# An antibody Fv against a Sneathia toxin domain

The binder covered a patch of loops and strands, acidic under the heavy chain and more hydrophobic under the light chain. The target was a polymorphic toxin type 50 domain-containing protein from Sneathia, possibly just one domain of it.

Target: MKYNDSKKYVDLKTKAKTTVHSGKQGKHILGHNNYQGGSYVFDTVDIQDLVNKYAENEELKFKPDGNWNKVEIIEIDEYIGMYINKNKIEIYETKRFSIHYSKIGIHIVPRKEN

Starting Fv: VH: EVQLEQSGAELMKPGASVKISCKATGYDFTKSYIEWIKQRPGHSLEWIGEIKIKKGKVYYNEKVKGKVTFTADASSNTAYMQLSSLTSEDSAVYYCARRYGAFGYWGQGTTLTVSS VL: DIELTQSPATLSVTPGDSVSLSCRASQSVDYDLHWYQQKSHESPRLLIKYIFLRASGIPSRFSGSGSGTDFTLSINSVETEDFGVYFCQQHLKGTATFGGGTKLDIK

Modelled complex:
């Protein structure tokens, strides 16, 4: 579905990013049913607070499946989680995360350090 | 540098209540948990529970339910643990620790002696 | 609650020896497994976090390994300052537990 009206796009952005989706975020939370052994966010991190502070910088255009088609990578001055690459050779704390938007909520994923 | 300074040793009678303080410096007090840990002589470390400072949310070990109360005062960067209805089983060293992931910083410990 | 069982209870060594301390969890703790050192009359000190990562200021002779339910703290070439008690700890799902400890004694 294409949006040709910037006002509609902004309204959709505001709606979509107000709440962290527990199921999607759970893929990156130790002990959660959806966790499968990849990168994870420390349980001391207030994920909703991070999203509220850093997510306001872009207008979003959702794909028909309800996911955002852009990647936004944020670096902050504290470690937020563990980066684990797919073959589990690189495992380290990271200050970097990506914010993932969808129509049903937001989640973050720890990212590789530069 | 992160430091946790606990209140001094306490000598108490059975049935009394005591409040142990843990003053934090060197970091944003609201960005972490304060953990409370008990250690009786010759025993392992026993987790009592924690308080999430920003939200004031408390989590207690089920074994100490009704025995302990956690509070915090953000204006003084101080967390508190109150123990009630003291018995000799409460005689121990009590630690506070800052948790940001792991328990990275520990207070010096507060010795509590409960004696008739 | 997730129980952590440490072995051996006591390990007597001479400075320069290399040792391994075991910690077993009653169920998977994912990566949420940490190691602490407590010297006589001192507070515990964080050594290793998240199975593998040395805390700031911890010498490289300390290392952690393991996965799932079986974890190991290794000390290569023990120094006199390393004697004390070592605890593993988990904090998965909001409840923390410690192992019973392994005492590292001078032989």
């Amino acid at each position: 579905m294409k949006y040709n009206d910037s006002k509609k796009y902004v309204d959709l952005k505001t709606k979509a990013k107000t709440t962290v989706h527990s199921g999607k975020q759970g893929k990156h939370i130790l002990g959660h049913n959806n966790y499968q052994g990849g990168s994870y966010v420390f349980d001391t991190v207030d994920i909703q607070d991070l999203v509220n502070k850093y997510a306001e910088n872009e207008e979003l255009k959702f794909k028909p499946d309800g996911n955002w088609n852009k990647v936004e990578i944020i670096e902050i001055d504290e470690y937020i989680g563990m980066y684990i690459n797919k073959n589990k050779i690189e495992i380290y704390e990271t200050k970097r995360f990506s914010i993932h938007y969808s129509k049903i909520g937001i989640h973050i994923v720890p990212r590789k350090e530069n | 540098e992160v430091q946790l300074e606990q209140s001094g040793a306490e000598l108490m009678k059975p049935g009394a209540s005591v409040k142990i303080s843990c003053k934090a410096t060197g970091y944003d007090f609201t960005k972490s948990y304060i953990e409370w840990i008990k250690q009786r002589p010759g025993h392992s470390l026993e987790w009592i529970g924690e308080i999430k400072i920003k939200k004031g949310k408390v989590y207690y070990n089920e074994k100490v339910k009704g025995k302990v109360t956690f509070t915090a005062d953000a204006s003084s960067n101080t967390a508190y643990m109150q123990l009630s209805s003291l018995t000799s089983e409460d005689s121990a060293v009590y630690y506070c620790a800052r948790r940001y992931g792991a328990f990275g910083y520990w207070g010096q410990g507060t010795t509590l002696t409960v004696s008739s | 609650d997730i129980e952590l069982t440490q072995s051996p209870a006591t390990l007597s060594v001479t400075p320069g020896d290399s040792v391994s301390l075991s910690c077993r969890a009653s169920q998977s703790v994912d990566y949420d497994l940490h190691w602490y050192q407590q010297k006589s009359h001192e507070s515990p000190r964080l050594l290793i976090k998240y199975i593998f990562l040395r805390a700031s200021g911890i010498p490289s002779r300390f290392s952690g390994s393991g996965s799932g339910t079986d974890f190991t703290l290794s000390i290569n070439s023990v120094e006199t300052e390393d004697f004390g008690v070592y605890f593993c700890q988990q904090h998965l799902k909001g409840t923390a537990t410690f192992g019973g400890g392994t005492k590292l004694d001078i032989k």

All structures and changes in binding here were computed, not measured. Numbering runs sequentially along each chain; H: and L: mark the binder's heavy and light chains, and unprefixed residues are the target's.

## Round 1: H:K55S/L:D30Y

H:Lys55 grazed Asp46, while L:Asp30 lay against Leu30 and Tyr35 and hydrogen-bonded to the Gly31 backbone. With both swaps in place, the binder was predicted to bind better, and this became the current lead. H:Ser55 made no lasting contact. L:Tyr30 traded the hydrogen bond for packing on Gly37, perhaps covering the loop better, though heavy-chain contacts shifted too.

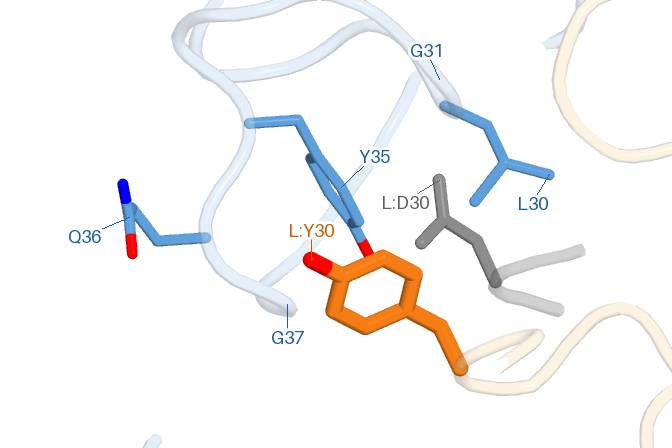
L:D30Y beside Leu30, Tyr35 and Gly37, with the old side chain gray, the new one orange and target residues blue. Throughout, dashed lines are the polar contacts of just the one model drawn; the text goes by what most predictions agree on, which may be fewer bonds.

## Round 2: H:Y100D/L:Y30M

H:Tyr100 packed against Phe42, Thr44 and Tyr79 and hydrogen-bonded to the Tyr79 backbone; L:Tyr30 covered Leu30, Tyr35 and Gly37. Grafting these swaps onto the current lead greatly loosened its predicted grip. No reliable pose emerged. Replacing a well-packed ring with a carboxylate near an acidic surface was one likely cost.

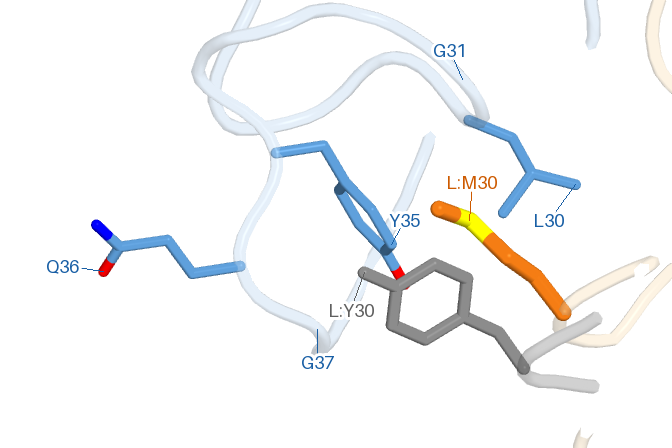
L:Y30M near Leu30, Tyr35 and Gly37.

## Round 3: H:Y33H/H:K54R/L:F52P

H:Tyr33 rested on Asp43 and Thr44, H:Lys54 bridged to Asp46 and Asp49, and L:Phe52 touched Ile91. The computed effect on binding was unfavorable. H:His33 kept only Thr44, H:Arg54 only Asp49, and L:Pro52 still met Ile91. H:Lys52 also lost its hydrogen bond to the Asp43 backbone, so a weaker hold there may have mattered.

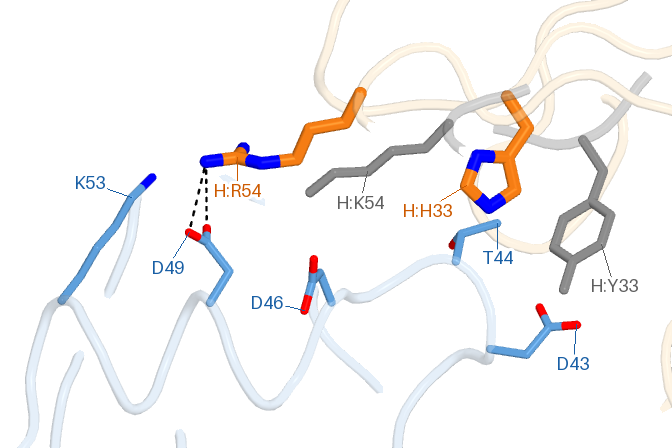
H:K54R and H:Y33H with Asp43, Thr44, Asp46 and Asp49.

## Round 4: H:A102V/L:L92V

H:Ala102 had no steady partner on the target, and L:Leu92 leaned on Leu30. The prediction flagged an affinity gain, and both swaps were carried forward. H:Val102 stayed clear of the target and L:Val92 kept Leu30, so the contacts did not explain the gain.

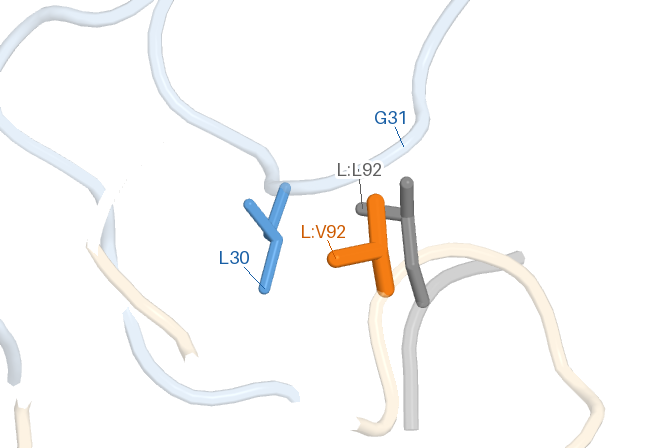
L:L92V next to Leu30 and Gly31.

## Round 5: H:K31H/L:K49A/L:V92Y

H:Lys31 formed a salt bridge with Glu78, the framework residue L:Lys49 formed one with Glu93, and L:Val92 touched Leu30. The predicted verdict was sharply reduced binding. The complex could not be placed with confidence. Two lost charge pairs, or crowding by the tyrosine, could have been responsible.

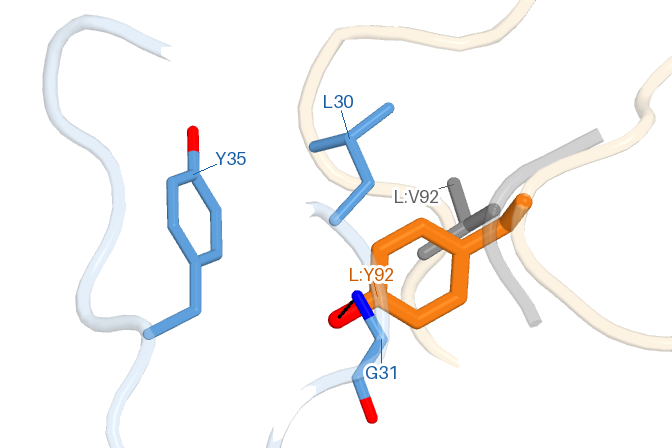
L:V92Y near Leu30, Gly31 and Tyr35.

## Round 6: L:Y31F/L:G94L

L:Tyr31 packed against Ile84, Lys86 and Ile91; L:Gly94 had no stable contact. So modified, the binder was expected to bind about as well, and the current lead stayed. L:Phe31 lost Lys86 but kept both isoleucines, suggesting the hydroxyl was dispensable. L:Leu94 found no partner.

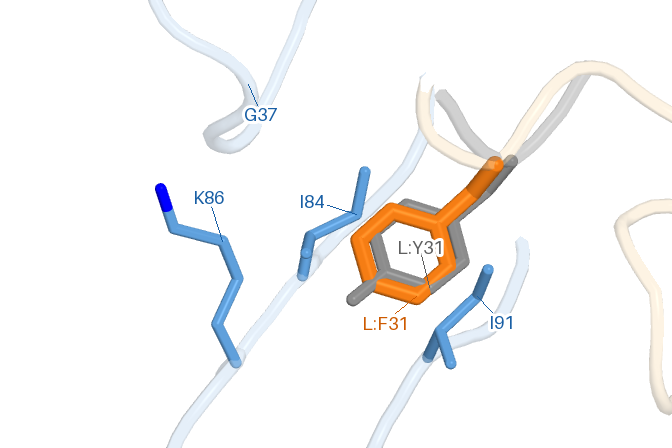
L:Y31F among Ile84, Lys86 and Ile91.

## Round 7: H:Y33F/L:Y30H

H:Tyr33 sat on Asp43 and Thr44, and L:Tyr30 on Tyr35 and Gly37. Adding these swaps left the modelled grip essentially unchanged, and neither was kept. Both new rings held the same partners, so a flat side chain apparently sufficed at each position.

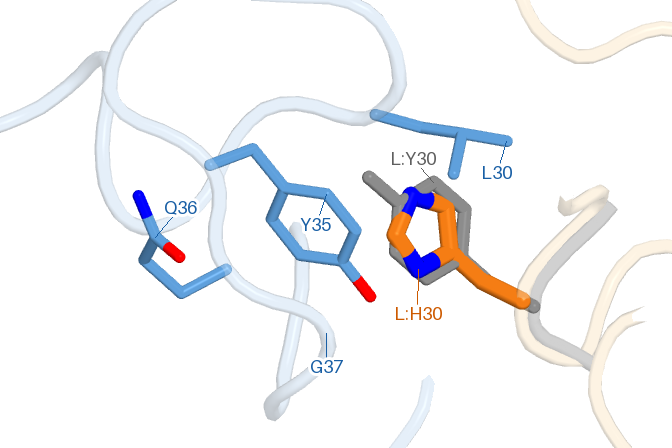
L:Y30H beside Tyr35 and Gly37.

## Round 8: L:Y31R/L:D32E/L:F52V

L:Tyr31 met Ile84, Lys86 and Ile91, L:Asp32 met Leu30, and L:Phe52 met Ile89 and Ile91. The predicted effect was strongly unfavorable. L:Arg31 kept the isoleucines and L:Glu32 added a hydrogen bond to Tyr40, but L:Val52 lost touch with the target and L:Val92 left Leu30. A positive charge between hydrophobic residues and Lys86 may have been costly.

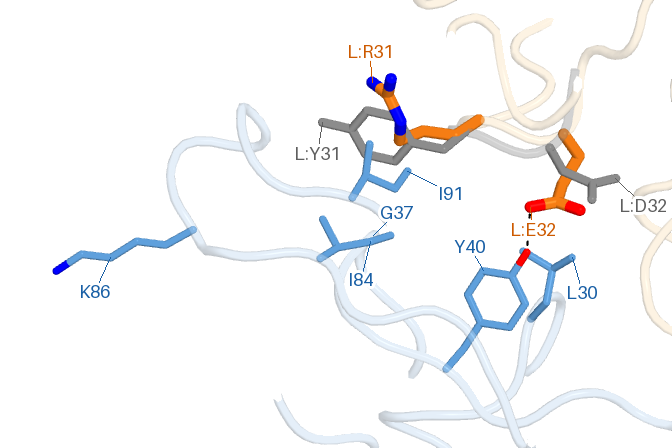
L:Y31R and L:D32E with Leu30, Tyr40, Ile84, Lys86 and Ile91.

## Round 9: L:Y50M/L:V92W

L:Tyr50 lay across Phe42, Met82 and Glu93, while L:Val92 touched Leu30. The model pointed to a large loss of affinity. L:Met50 reached Tyr40 and Met82 but gave up Phe42 and Glu93; L:Trp92 spread over Leu30, Gly31 and Tyr35. Lost aromatic packing or excess bulk might explain it, the latter echoing round 5.

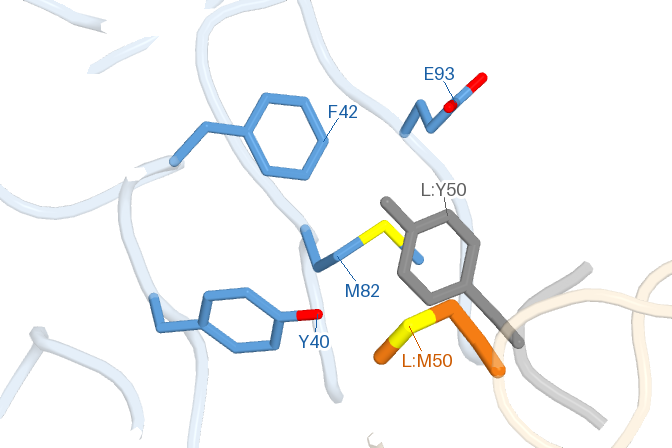
L:Y50M with Tyr40, Phe42, Met82 and Glu93.

## Round 10: H:S32A/H:Y33H/H:K52R

H:Ser32 brushed Thr44, H:Tyr33 packed on Asp43 and Thr44, and H:Lys52 hydrogen-bonded to the Asp43 backbone. The computed verdict was improved binding, making this the current lead. H:Ala32 still only brushed Thr44. H:His33 kept its packing and hydrogen-bonded to both backbone and side chain of Asp43, while H:Arg52 formed a salt bridge to it. Histidine had made no such bonds in round 3, so it probably depended on its new neighbors.

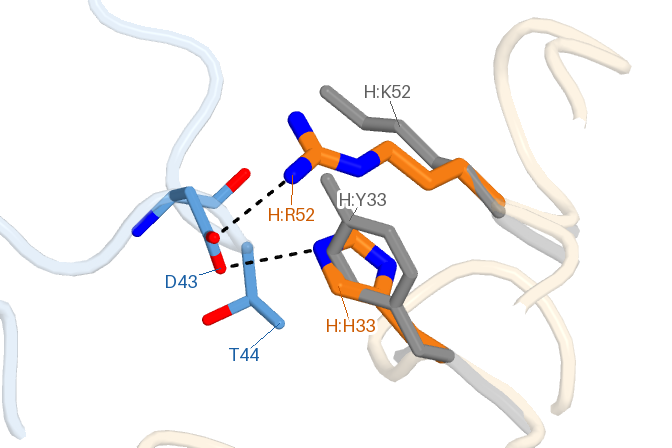
H:Y33H and H:K52R at Asp43 and Thr44.

## Round 11: H:R99E/H:Y100T/L:Y30R

H:Arg99 was paired with Asp43, H:Tyr100 with Phe42, Thr44 and Tyr79, and L:Tyr30 with Tyr35 and Gly37. With these swaps, the binder was predicted to bind far worse. No dependable pose was found. Glutamate would be expected to repel Asp43, and two packing rings disappeared as well.

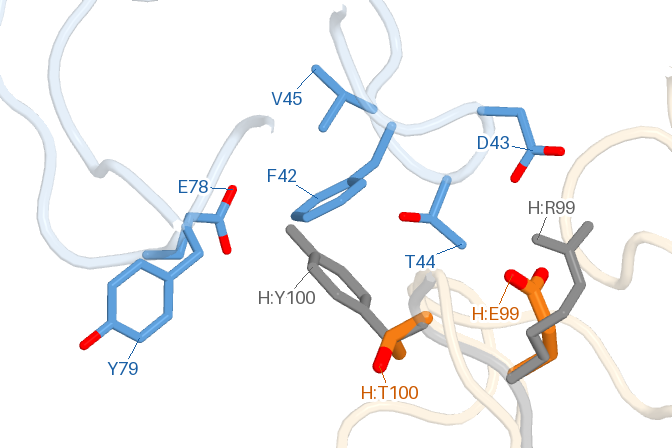
H:Y100T and H:R99E, laid onto the earlier design's pose, near Phe42, Asp43, Thr44 and Tyr79.

## Round 12: H:I53P/H:K54R

H:Ile53 made no regular contact, and H:Lys54 formed a salt bridge with Asp46. Grafting on the pair left the predicted grip much the same, and the current lead stood. H:Pro53 stayed off the target. H:Arg54 still touched Asp46 but exchanged the bridge for a hydrogen bond to the Thr44 backbone, possibly an even trade.

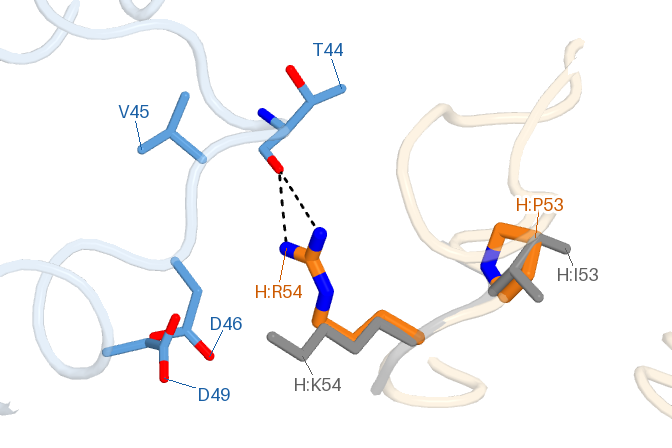
H:K54R and H:I53P near Thr44 and Asp46.

## Round 13: H:R52Y/L:D32R

H:Arg52 bridged to Asp43, and L:Asp32 rested against Leu30. The modelled effect on binding was unfavorable. The Fv docked differently, with H:Tyr52 on Asp77 and Glu78, hydrogen-bonding to the latter, and L:Arg32 on Phe42, Met82 and Glu93. Either the lost bridge or the reversed charge could have displaced it.

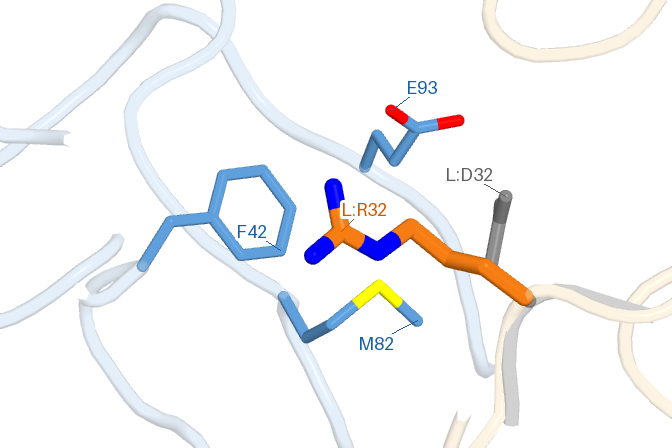
L:D32R near Phe42, Met82 and Glu93, with the old binder laid onto the new pose.

## Round 14: H:K54R/H:F103M/L:T95P

H:Lys54 paired with Asp46; neither H:Phe103 nor L:Thr95 engaged the target steadily. The prediction flagged no real change in affinity, and nothing was retained. H:Arg54 again turned to the Thr44 backbone, and the other two remained out of contact.

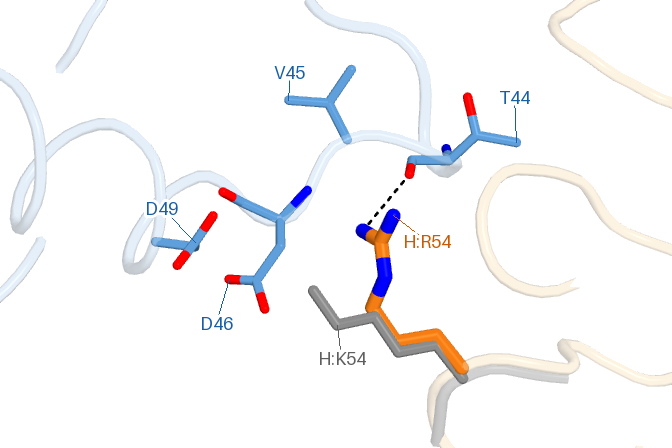
H:K54R near Thr44, Asp46 and Asp49.

## Round 15: H:K31R/H:Y100N

H:Lys31 bridged to Glu78, and H:Tyr100 packed on Phe42, Thr44 and Tyr79. The predicted verdict was reduced binding. H:Arg31 preserved the bridge, whereas H:Asn100 hydrogen-bonded to Thr44 but lost Phe42 and Tyr79. The missing ring was the likelier cause, consistent with rounds 2 and 11.

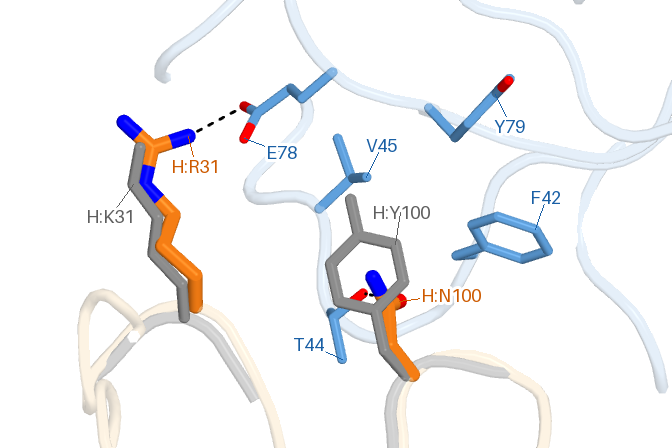
H:Y100N and H:K31R with Phe42, Thr44, Glu78 and Tyr79.

## Round 16: H:V58G/L:G94Q

Neither H:Val58 nor L:Gly94 had a lasting target contact. Carrying both swaps, the binder was expected to bind about equally well, so the current lead remained. Neither replacement engaged the target, and H:Arg52 lost its packing on Asp43 at no evident cost.

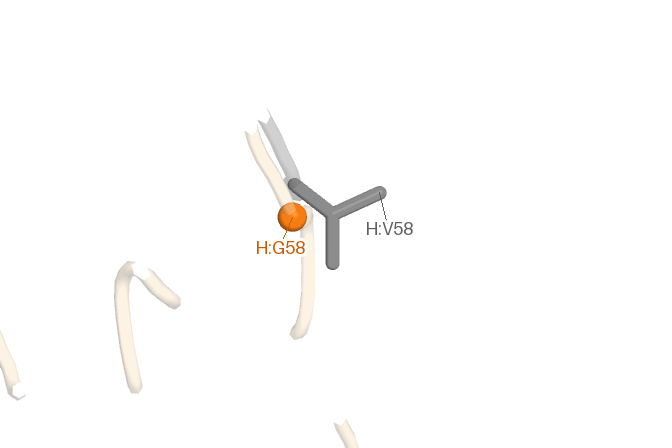
H:V58G, with no target residue close enough to draw.

## Round 17: H:K54R/H:V58G/L:F52P

H:Lys54 bridged to Asp46, H:Val58 was out of contact, and L:Phe52 touched Ile91. Grafting these on left the computed grip about level, and they were dropped. H:Arg54 bonded to the Thr44 backbone, H:Gly58 touched nothing, and L:Pro52 merely grazed Ile91. The phenylalanine's packing therefore seemed to matter little.

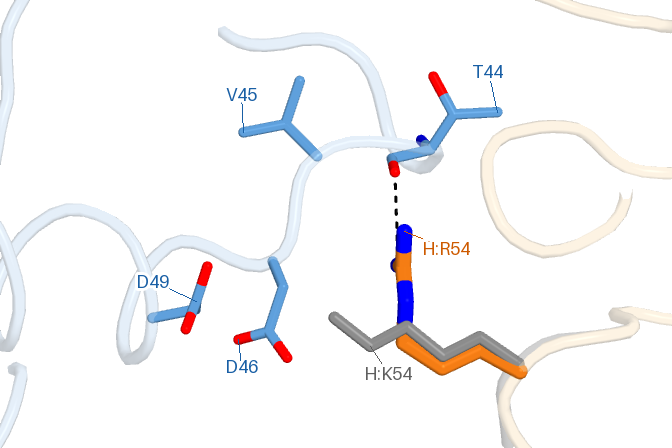
H:K54R beside Thr44 and Asp46.

## Round 18: H:K54R/L:I51T

H:Lys54 held Asp46, while L:Ile51 had no steady partner. The predicted effect was essentially null, and the current lead stood. L:Thr51 made no contact, and H:Arg54 again chose the Thr44 backbone, apparently an adequate substitute for Asp46.

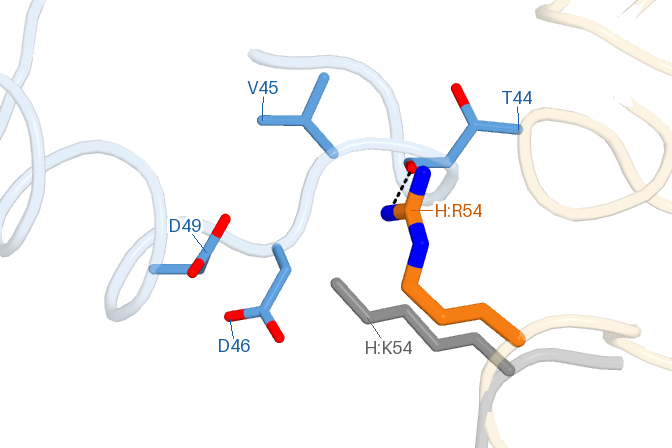
H:K54R with Thr44, Val45 and Asp46.

## What the target wants from a binder

The best design came from round 10 and carried H:S32A/H:Y33H/H:K52R/H:K55S/H:A102V/L:D30Y/L:L92V. It was predicted to bind far better than the start, with a confidently modelled interface.

Final Fv: VH: EVQLEQSGAELMKPGASVKISCKATGYDFTKAHIEWIKQRPGHSLEWIGEIRIKSGKVYYNEKVKGKVTFTADASSNTAYMQLSSLTSEDSAVYYCARRYGVFGYWGQGTTLTVSS VL: DIELTQSPATLSVTPGDSVSLSCRASQSVYYDLHWYQQKSHESPRLLIKYIFLRASGIPSRFSGSGSGTDFTLSINSVETEDFGVYFCQQHVKGTATFGGGTKLDIK

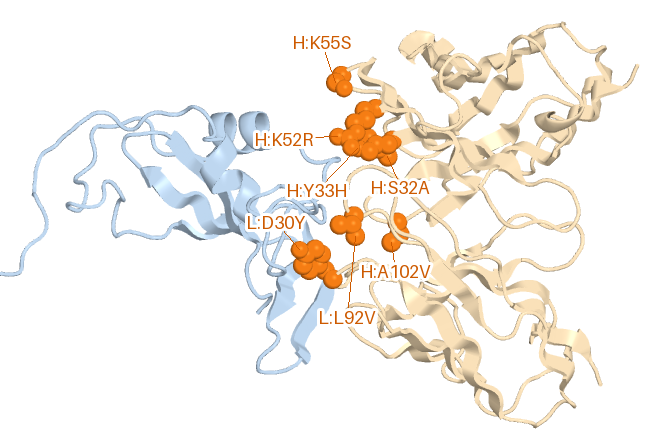
The final complex, with the target pale blue, the binder pale orange and side chains changed from the start as orange spheres.

The predictions favored positive charges and hydrogen-bond donors on the acidic patch. H:His33, H:Arg52 and H:Arg99 converged on Asp43, although H:Glu50 left a like charge nearby. H:Lys31, H:Lys54 and L:Lys49 paired with Glu78, Asp46 and Glu93, respectively, and arginine was generally tolerated at H:54.

They also favored rings: H:Tyr100 on Phe42, Thr44 and Tyr79, L:Tyr50 on Phe42 and Met82, tyrosine or histidine at L:30 against Tyr35, and tyrosine or phenylalanine at L:31 against Ile84 and Ile91. A compact hydrophobic residue at L:92 suited Leu30.

They argued against acids or small polar residues at H:99 and H:100, loss of salt bridges to Asp43, arginine at L:31 or L:32, and bulky aromatics at L:92. Every round combined swaps, so these preferences remain inferences from patterns across variants.